Scientist: The target is a cupin domain-containing protein from Pseudomonadota.

Target sequence: MGLSRTDSIPVGQQIRDLRRAKGLRIAGLASEIGRSVGHVSQVERGLSPVTIPDLKKIADALGVEINWFFQGQAMAPPEERDIIVRRANRRELNYSGTGVREALLSPHLHGTFEMVMTTLEPGADSGVAYSRTGEEGGFVLEGTLDLEVDGRKYSLSAGDSFSFESTRPHRCANSGSQVTHVLWVISPPSY

Starting minibinder: HKTEEEYEEELRERRRLNREYLRKAQEQFEKIERDGGILTDEDTLELLRIWREYRRKLEEVSR

Modelled complex:
Amino acid sequence: MGLSRTDSIPVGQQIRDLRRAKGLRIAGLASEIGRSVGHVSQVERGLSPVTIPDLKKIADALGVEINWFFQGQAMAPPEERDIIVRRANRRELNYSGTGVREALLSPHLHGTFEMVMTTLEPGADSGVAYSRTGEEGGFVLEGTLDLEVDGRKYSLSAGDSFSFESTRPHRCANSGSQVTHVLWVISPPSY
Amino acid sequence: HKTEEEYEEELRERRRLNREYLRKAQEQFEKIERDGGILTDEDTLELLRIWREYRRKLEEVSR
Repeated sequence: MGLSRTDSIPVGQQIRDLRRAKGLRIAGLASEIGRSVGHVSQVERGLSPVTIPDLKKIADALGVEINWFFQGQAMAPPEERDIIVRRANRRELNYSGTGVREALLSPHLHGTFEMVMTTLEPGADSGVAYSRTGEEGGFVLEGTLDLEVDGRKYSLSAGDSFSFESTRPHRCANSGSQVTHVLWVISPPSY
Repeated sequence: HKTEEEYEEELRERRRLNREYLRKAQEQFEKIERDGGILTDEDTLELLRIWREYRRKLEEVSR
């Protein structure tokens, strides 16, 4: 009877969650990184250790930086990990020079939706309109949000909300002088 | 409401803290690779400690 691996940091669970969120089968990830399905399965279940070189390949295949696996919810008490995200445990998803910052509010990504806190600095712009599968909506907690859906522009203020099918081209920005905070809900998880 | 100057100072400090975090994390990854490359539980806890300290400092900036 060895030490309990289930009480430690679940890098394998994070790999599985992210793989499922990206719509990849285990066989697809295994092929991308040059490993057998059995090996990837054991890594995801925490039954085999992962090397940093393999984790780099996994991160590349999943479209994230390797640091992603060492942020966020893994430090939460076991009784909270699947349910509660404390502010200190929020994973930062985007820290670019564009002025848009995203923090994951969901404790995991294997459910049917994800919640993101999106912060837009004054002048921030998400860029070219894009589309994805699913549905999304949000609630403006603070500031002004410039939302564009299907080429139509809307100006939202704190207290306003929105919802649309994600296949409609969309983008957002903050043309105001103060920071904007938006609770963004996306289904299915797409990070 | 924050002044423009206060907002710019906050952004500068956030960027500085982010660079410090990335440097410390990279140093730890390089150490693990020199030590055989296998990610141990102890390595994971150290990387999470580095991240948690960065988050704590960010919260202090945003207070």

All structures and binding effects here are computed predictions, not measurements.

In the binder's loop, L39 makes a backbone-to-backbone hydrogen bond with target V50 and packs against V50, I52 and F70. What verdict would you give L to H at position 39?

Colleague: Very unfavourable; predicted binding drops sharply. The mutant has no reliable docked arrangement, so its contacts are unknown. A polar ring probably fits this hydrophobic patch poorly. The starting design remains our reference.

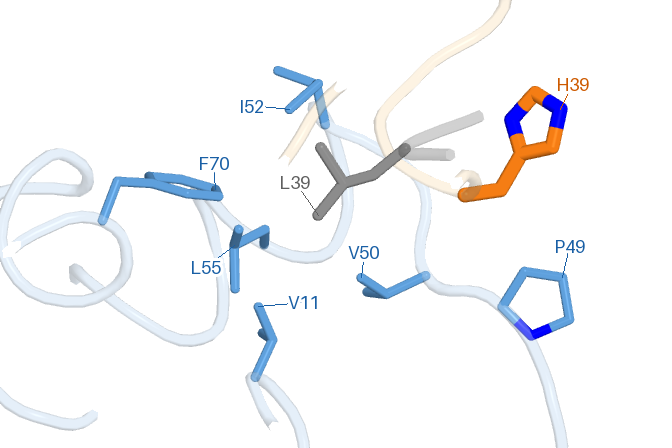
L to H at position 39, overlaid on the earlier pose near target V50, I52 and F70, with the old side chain gray, the new one orange and target residues blue. Dashes in these pictures mark polar contacts in a single prediction; a bond that most other predictions lack is treated as absent in the text.

Scientist: Does the mutant with L to F at that same position hold on to the target more tightly?

Colleague: Seemingly not; its predicted grip loosens greatly, and again the pose is uncertain. F is hydrophobic, so that property alone is not enough. The site seems to need leucine's size and shape.

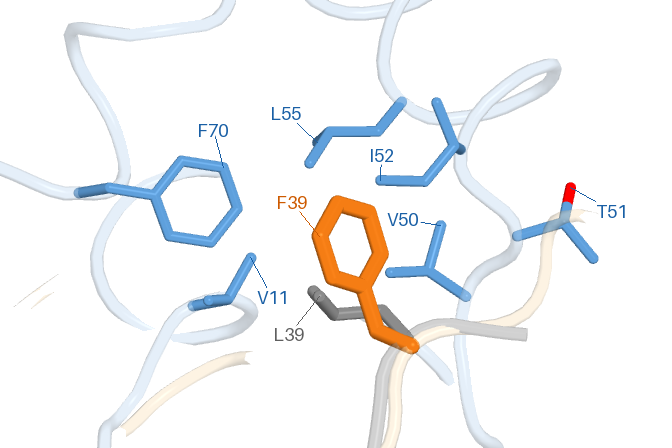
L to F at position 39, overlaid on the earlier pose near target V50, I52 and F70.

Scientist: F29, in the binder's first helix, rests on target I52, I66 and F70. Would F to Y at position 29 make binding worse or better?

Colleague: Better, as predicted, and this mutant becomes the reference. Y29 keeps all three contacts and also packs against target N67 and hydrogen-bonds to it. Binder Y21 trades its own bond to N67 for packing, and binder L39 loses touch with I52. The gain plausibly comes from a ring that still covers the hydrophobic patch while its hydroxyl reaches a polar neighbour.

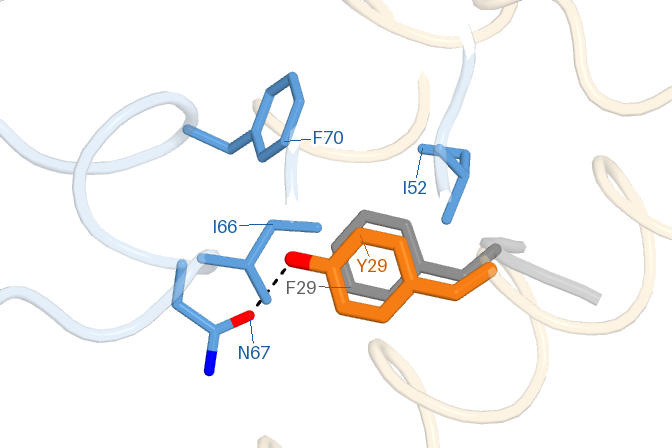
F to Y at position 29, with target I52, I66, N67 and F70.

Scientist: L58, in the binder's second helix, only grazes target E92. How do you rate L to I at position 58?

Colleague: Neutral; predicted binding is flat. I58 has no lasting contact with the target, but there was little to lose. We keep L58.

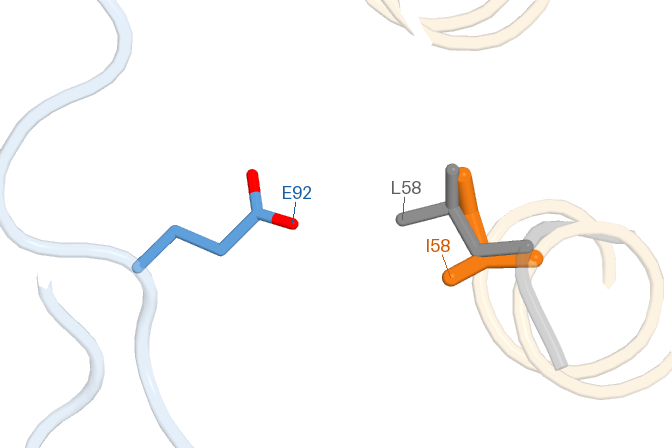
L to I at position 58, with target E92.

Scientist: Binder I32, in the first helix, leans on target I52. Does I to V at position 32 tighten the hold?

Colleague: Seemingly not; the modelled grip loosens, so I32 stays. V32 still touches I52, but with one carbon fewer it may cover that side chain less fully.

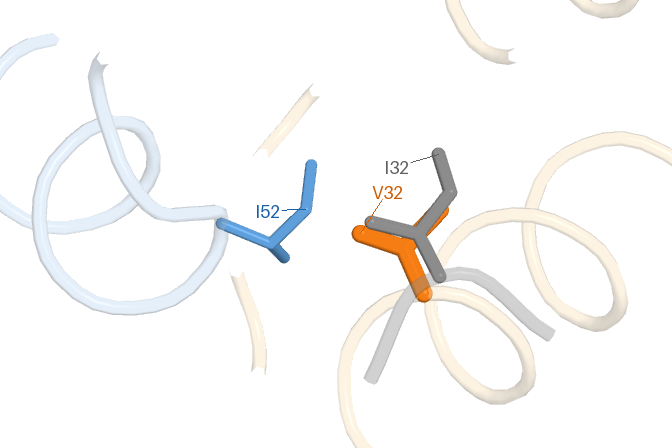
I to V at position 32, with target I52.

Scientist: In the current reference, binder L39 has its backbone bond to target V50 and packs against V50 and F70. Would L to I at position 39 be worse or better?

Colleague: Worse, by prediction, though less drastically than the rings. I39 keeps the bond and both contacts, and adds target T51, I52 and L55, so the contacts don't explain the loss. Branching next to the backbone may fit less comfortably here, which would agree with a site that is particular about shape.

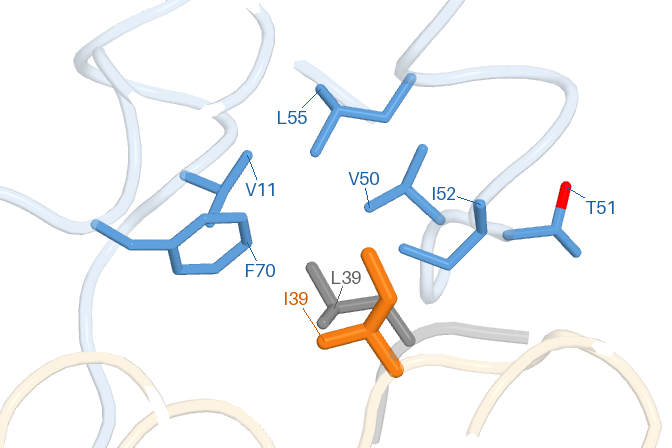
L to I at position 39, with target V50, T51, I52, L55 and F70.

Scientist: Binder L47, in the second helix, lies against target F70. What is your verdict on L to I at position 47?

Colleague: Unfavourable; computed binding goes down, and L47 stays. I47 still meets F70, while binder Y7 stops packing against target Q178. Isoleucine suits helices less well than leucine and might shift the fit, but that is an inference.

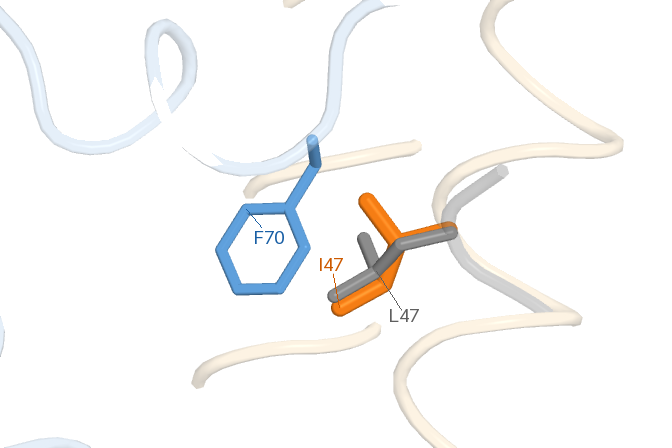
L to I at position 47, with target F70.

Scientist: On the same helix, binder L45 touches target L3 and R5. Does the mutant with L to D at position 45 hold on more tightly?

Colleague: Seemingly not; its predicted grip stays similar. D45 just brushes target S4 and R5, forming no salt bridge with the arginine. The leucine's packing there probably contributes little.

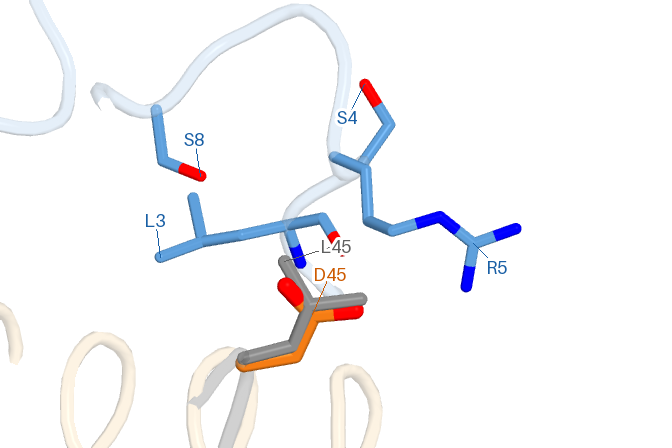
L to D at position 45, with target L3, S4, R5 and S8.

Scientist: And would replacing that leucine with a larger residue, L to Y at position 45, be worse or better?

Colleague: Neither, in the predictions. Y45 finds no stable partner, and binder H1 loses a hydrogen bond to target Q178. With both a small acid and a large ring tolerated, position 45 looks peripheral. The reference keeps L45.

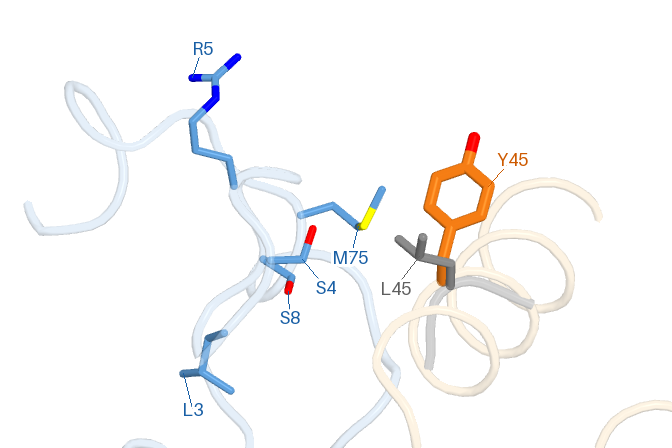
L to Y at position 45, with target L3, S4, R5, S8 and M75.

Scientist: Binder L48, also in the second helix, packs against target F70 and M75. How would you judge L to Q at position 48?

Colleague: Favourable; predicted binding goes up, and Q48 joins Y29 in the new reference. It keeps both contacts and adds a hydrogen bond to target S8. Binder L39 regains target I52, while binder R14 stops packing against target R101. Glutamine likely suits this spot because its carbon stem can pack while its amide reaches the serine.

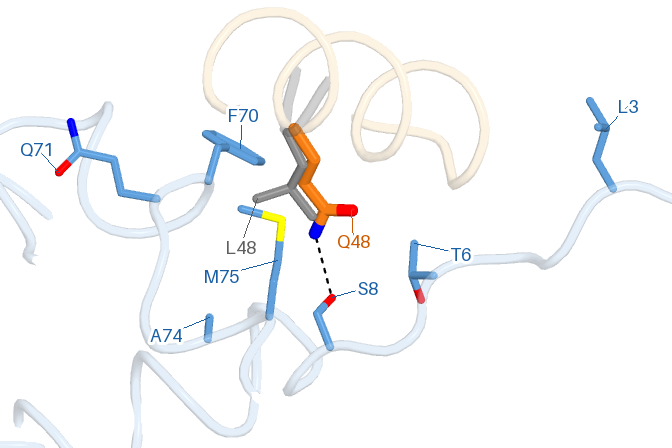
L to Q at position 48, with target S8, F70 and M75.

Scientist: In the binder's first helix, Y7 hydrogen-bonds to target E142 and rests against Q178 and V179. Does Y to R at position 7 strengthen the hold?

Colleague: Seemingly not; the computed grip is much the same, and we keep Y7. R7 makes no persistent contact, which suggests the tyrosine's interactions are dispensable, however useful they look.

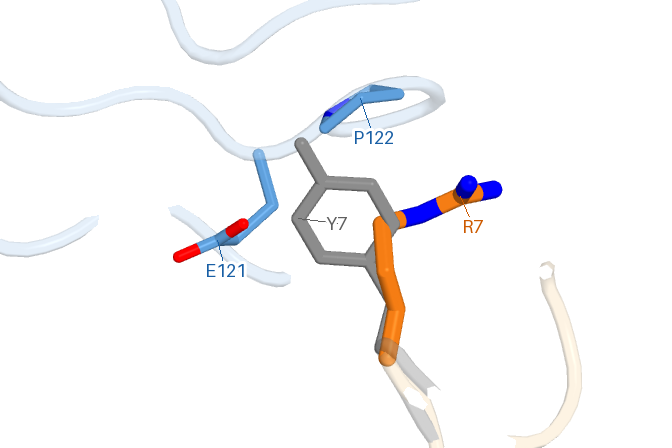
Y to R at position 7, with the old binder overlaid on the new pose near target E121 and P122.

Scientist: In the binder's loop, I38 sits against target P49. Would I to V at position 38 make binding worse or better?

Colleague: Neither is predicted. V38 still sits against P49, and binder R14 regains its packing on target R101. The smaller side chain seems sufficient here, unlike at position 32, but offers no advantage, so I38 stays.

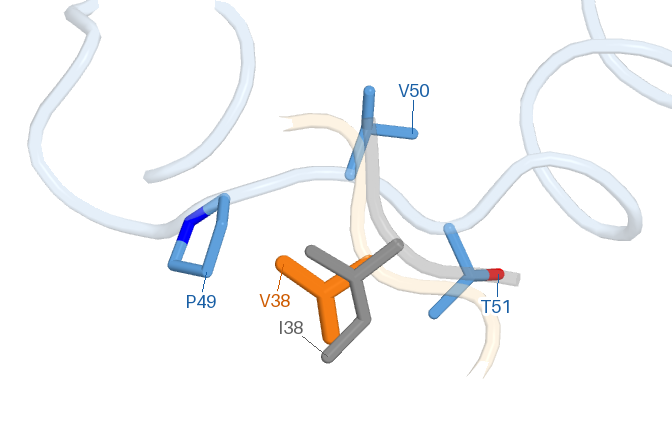
I to V at position 38, with target P49, V50 and T51.

Scientist: Binder L22, in the first helix, makes only glancing contact with target N67. What verdict does L to Y at position 22 get?

Colleague: Neutral; modelled binding is level, and L22 stays. Y22 skims target N67, E92 and N94. The extra reach apparently achieves little without firm packing or a hydrogen bond.

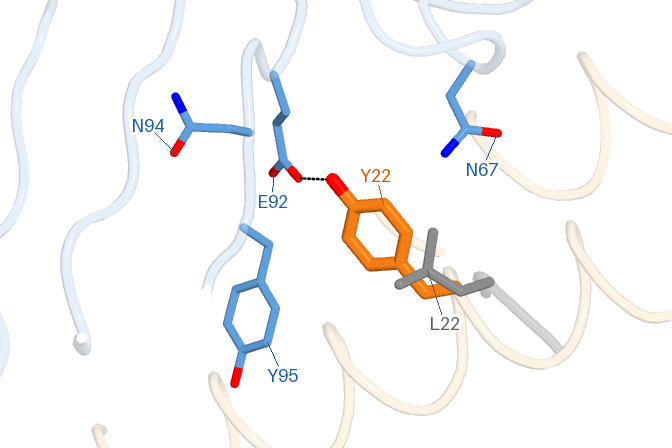
L to Y at position 22, with target N67, E92, N94 and Y95.

Scientist: Binder R15, on that helix too, forms a salt bridge with target E121. Does the mutant with R to K at position 15 bind more tightly?

Colleague: Seemingly not; its expected grip is similar. K15 lacks the salt bridge and has a backbone hydrogen bond with target Y95 instead. Either the two offset each other or neither matters much. We retain R15.

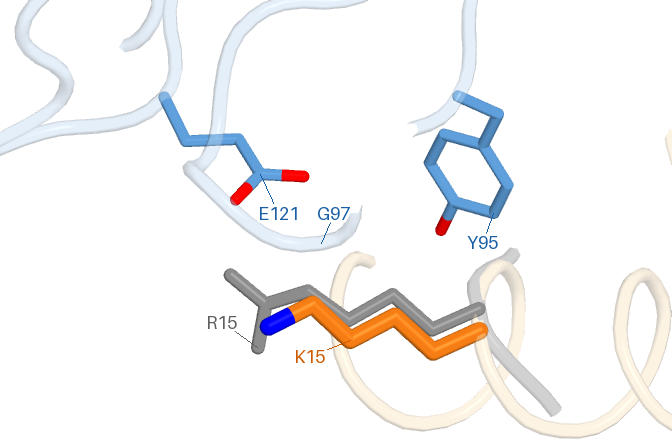
R to K at position 15, with target Y95, G97 and E121.

Scientist: Near the start of the first helix, binder E4 touches target S177. Would E to H at position 4 be worse or better?

Colleague: Neither, as computed, so E4 stays. H4 has no consistent contact. Binder Y7 comes away from target Q178, and binder W51 exchanges target E92 for N89. This end of the helix probably carries little of the interface.

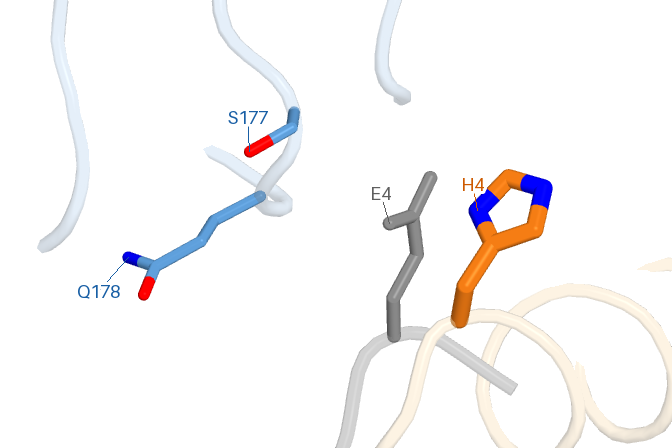
E to H at position 4, with target S177 and Q178.

Scientist: Binder K2, in the loop before that helix, scarcely reaches target Q178. Your verdict on K to R at position 2?

Colleague: Neutral; predicted binding is unchanged, and K2 stays. R2 is just as marginal against Q178, and binder W51 again moves from target E92 to N89. One positive side chain seems as good as another this far out.

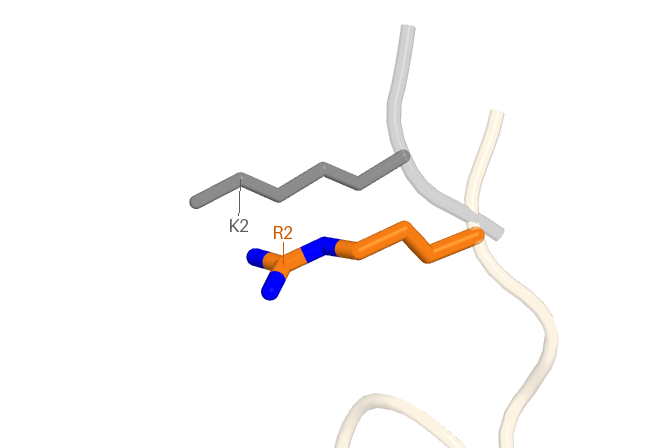
K to R at position 2, with no target residue near enough to be drawn.

Scientist: Which design comes out best overall?

Colleague: The one carrying F to Y at position 29 and L to Q at position 48. It is predicted to bind better than the start, with a confidently modelled interface.

Its sequence: HKTEEEYEEELRERRRLNREYLRKAQEQYEKIERDGGILTDEDTLELQRIWREYRRKLEEVSR

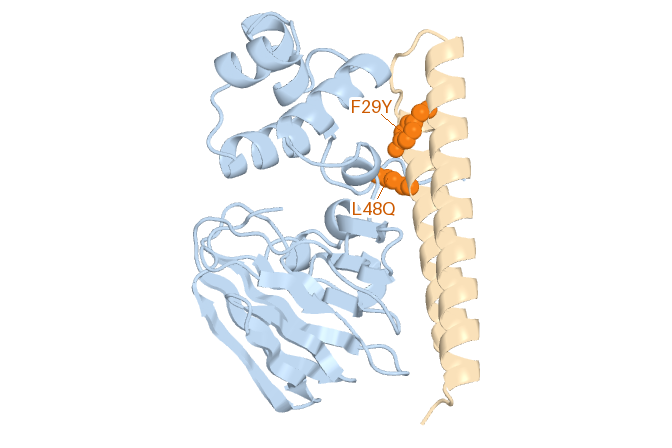
The whole final complex, with the target pale blue, the binder pale orange and the side chains changed from the start as orange spheres.

Scientist: So what does this target want from a binder?

Colleague: The predictions favour close coverage of the target's hydrophobic patch at V50, I52, I66 and F70. That means binder L39 and L47 rather than their isomer, and I32 rather than a shorter valine. At the patch's edge, they favour side chains that both pack and hydrogen-bond: binder Y29 to target N67, and Q48 to target S8.

The model also has binder G37 and L39 pairing backbones with target I52 and V50, binder W51 packing on target Q71, G72 and M75, and salt bridges from binder E33 to target K56 and binder R55 to target E92. The importance of those contacts is untested.

Binder positions 2, 4, 7, 15, 22, 38, 45 and 58 tolerate the substitutions tried without a predicted gain. Above all, the predictions argue against rings at position 39, and against assuming that a similar hydrophobic residue will do on the central patch.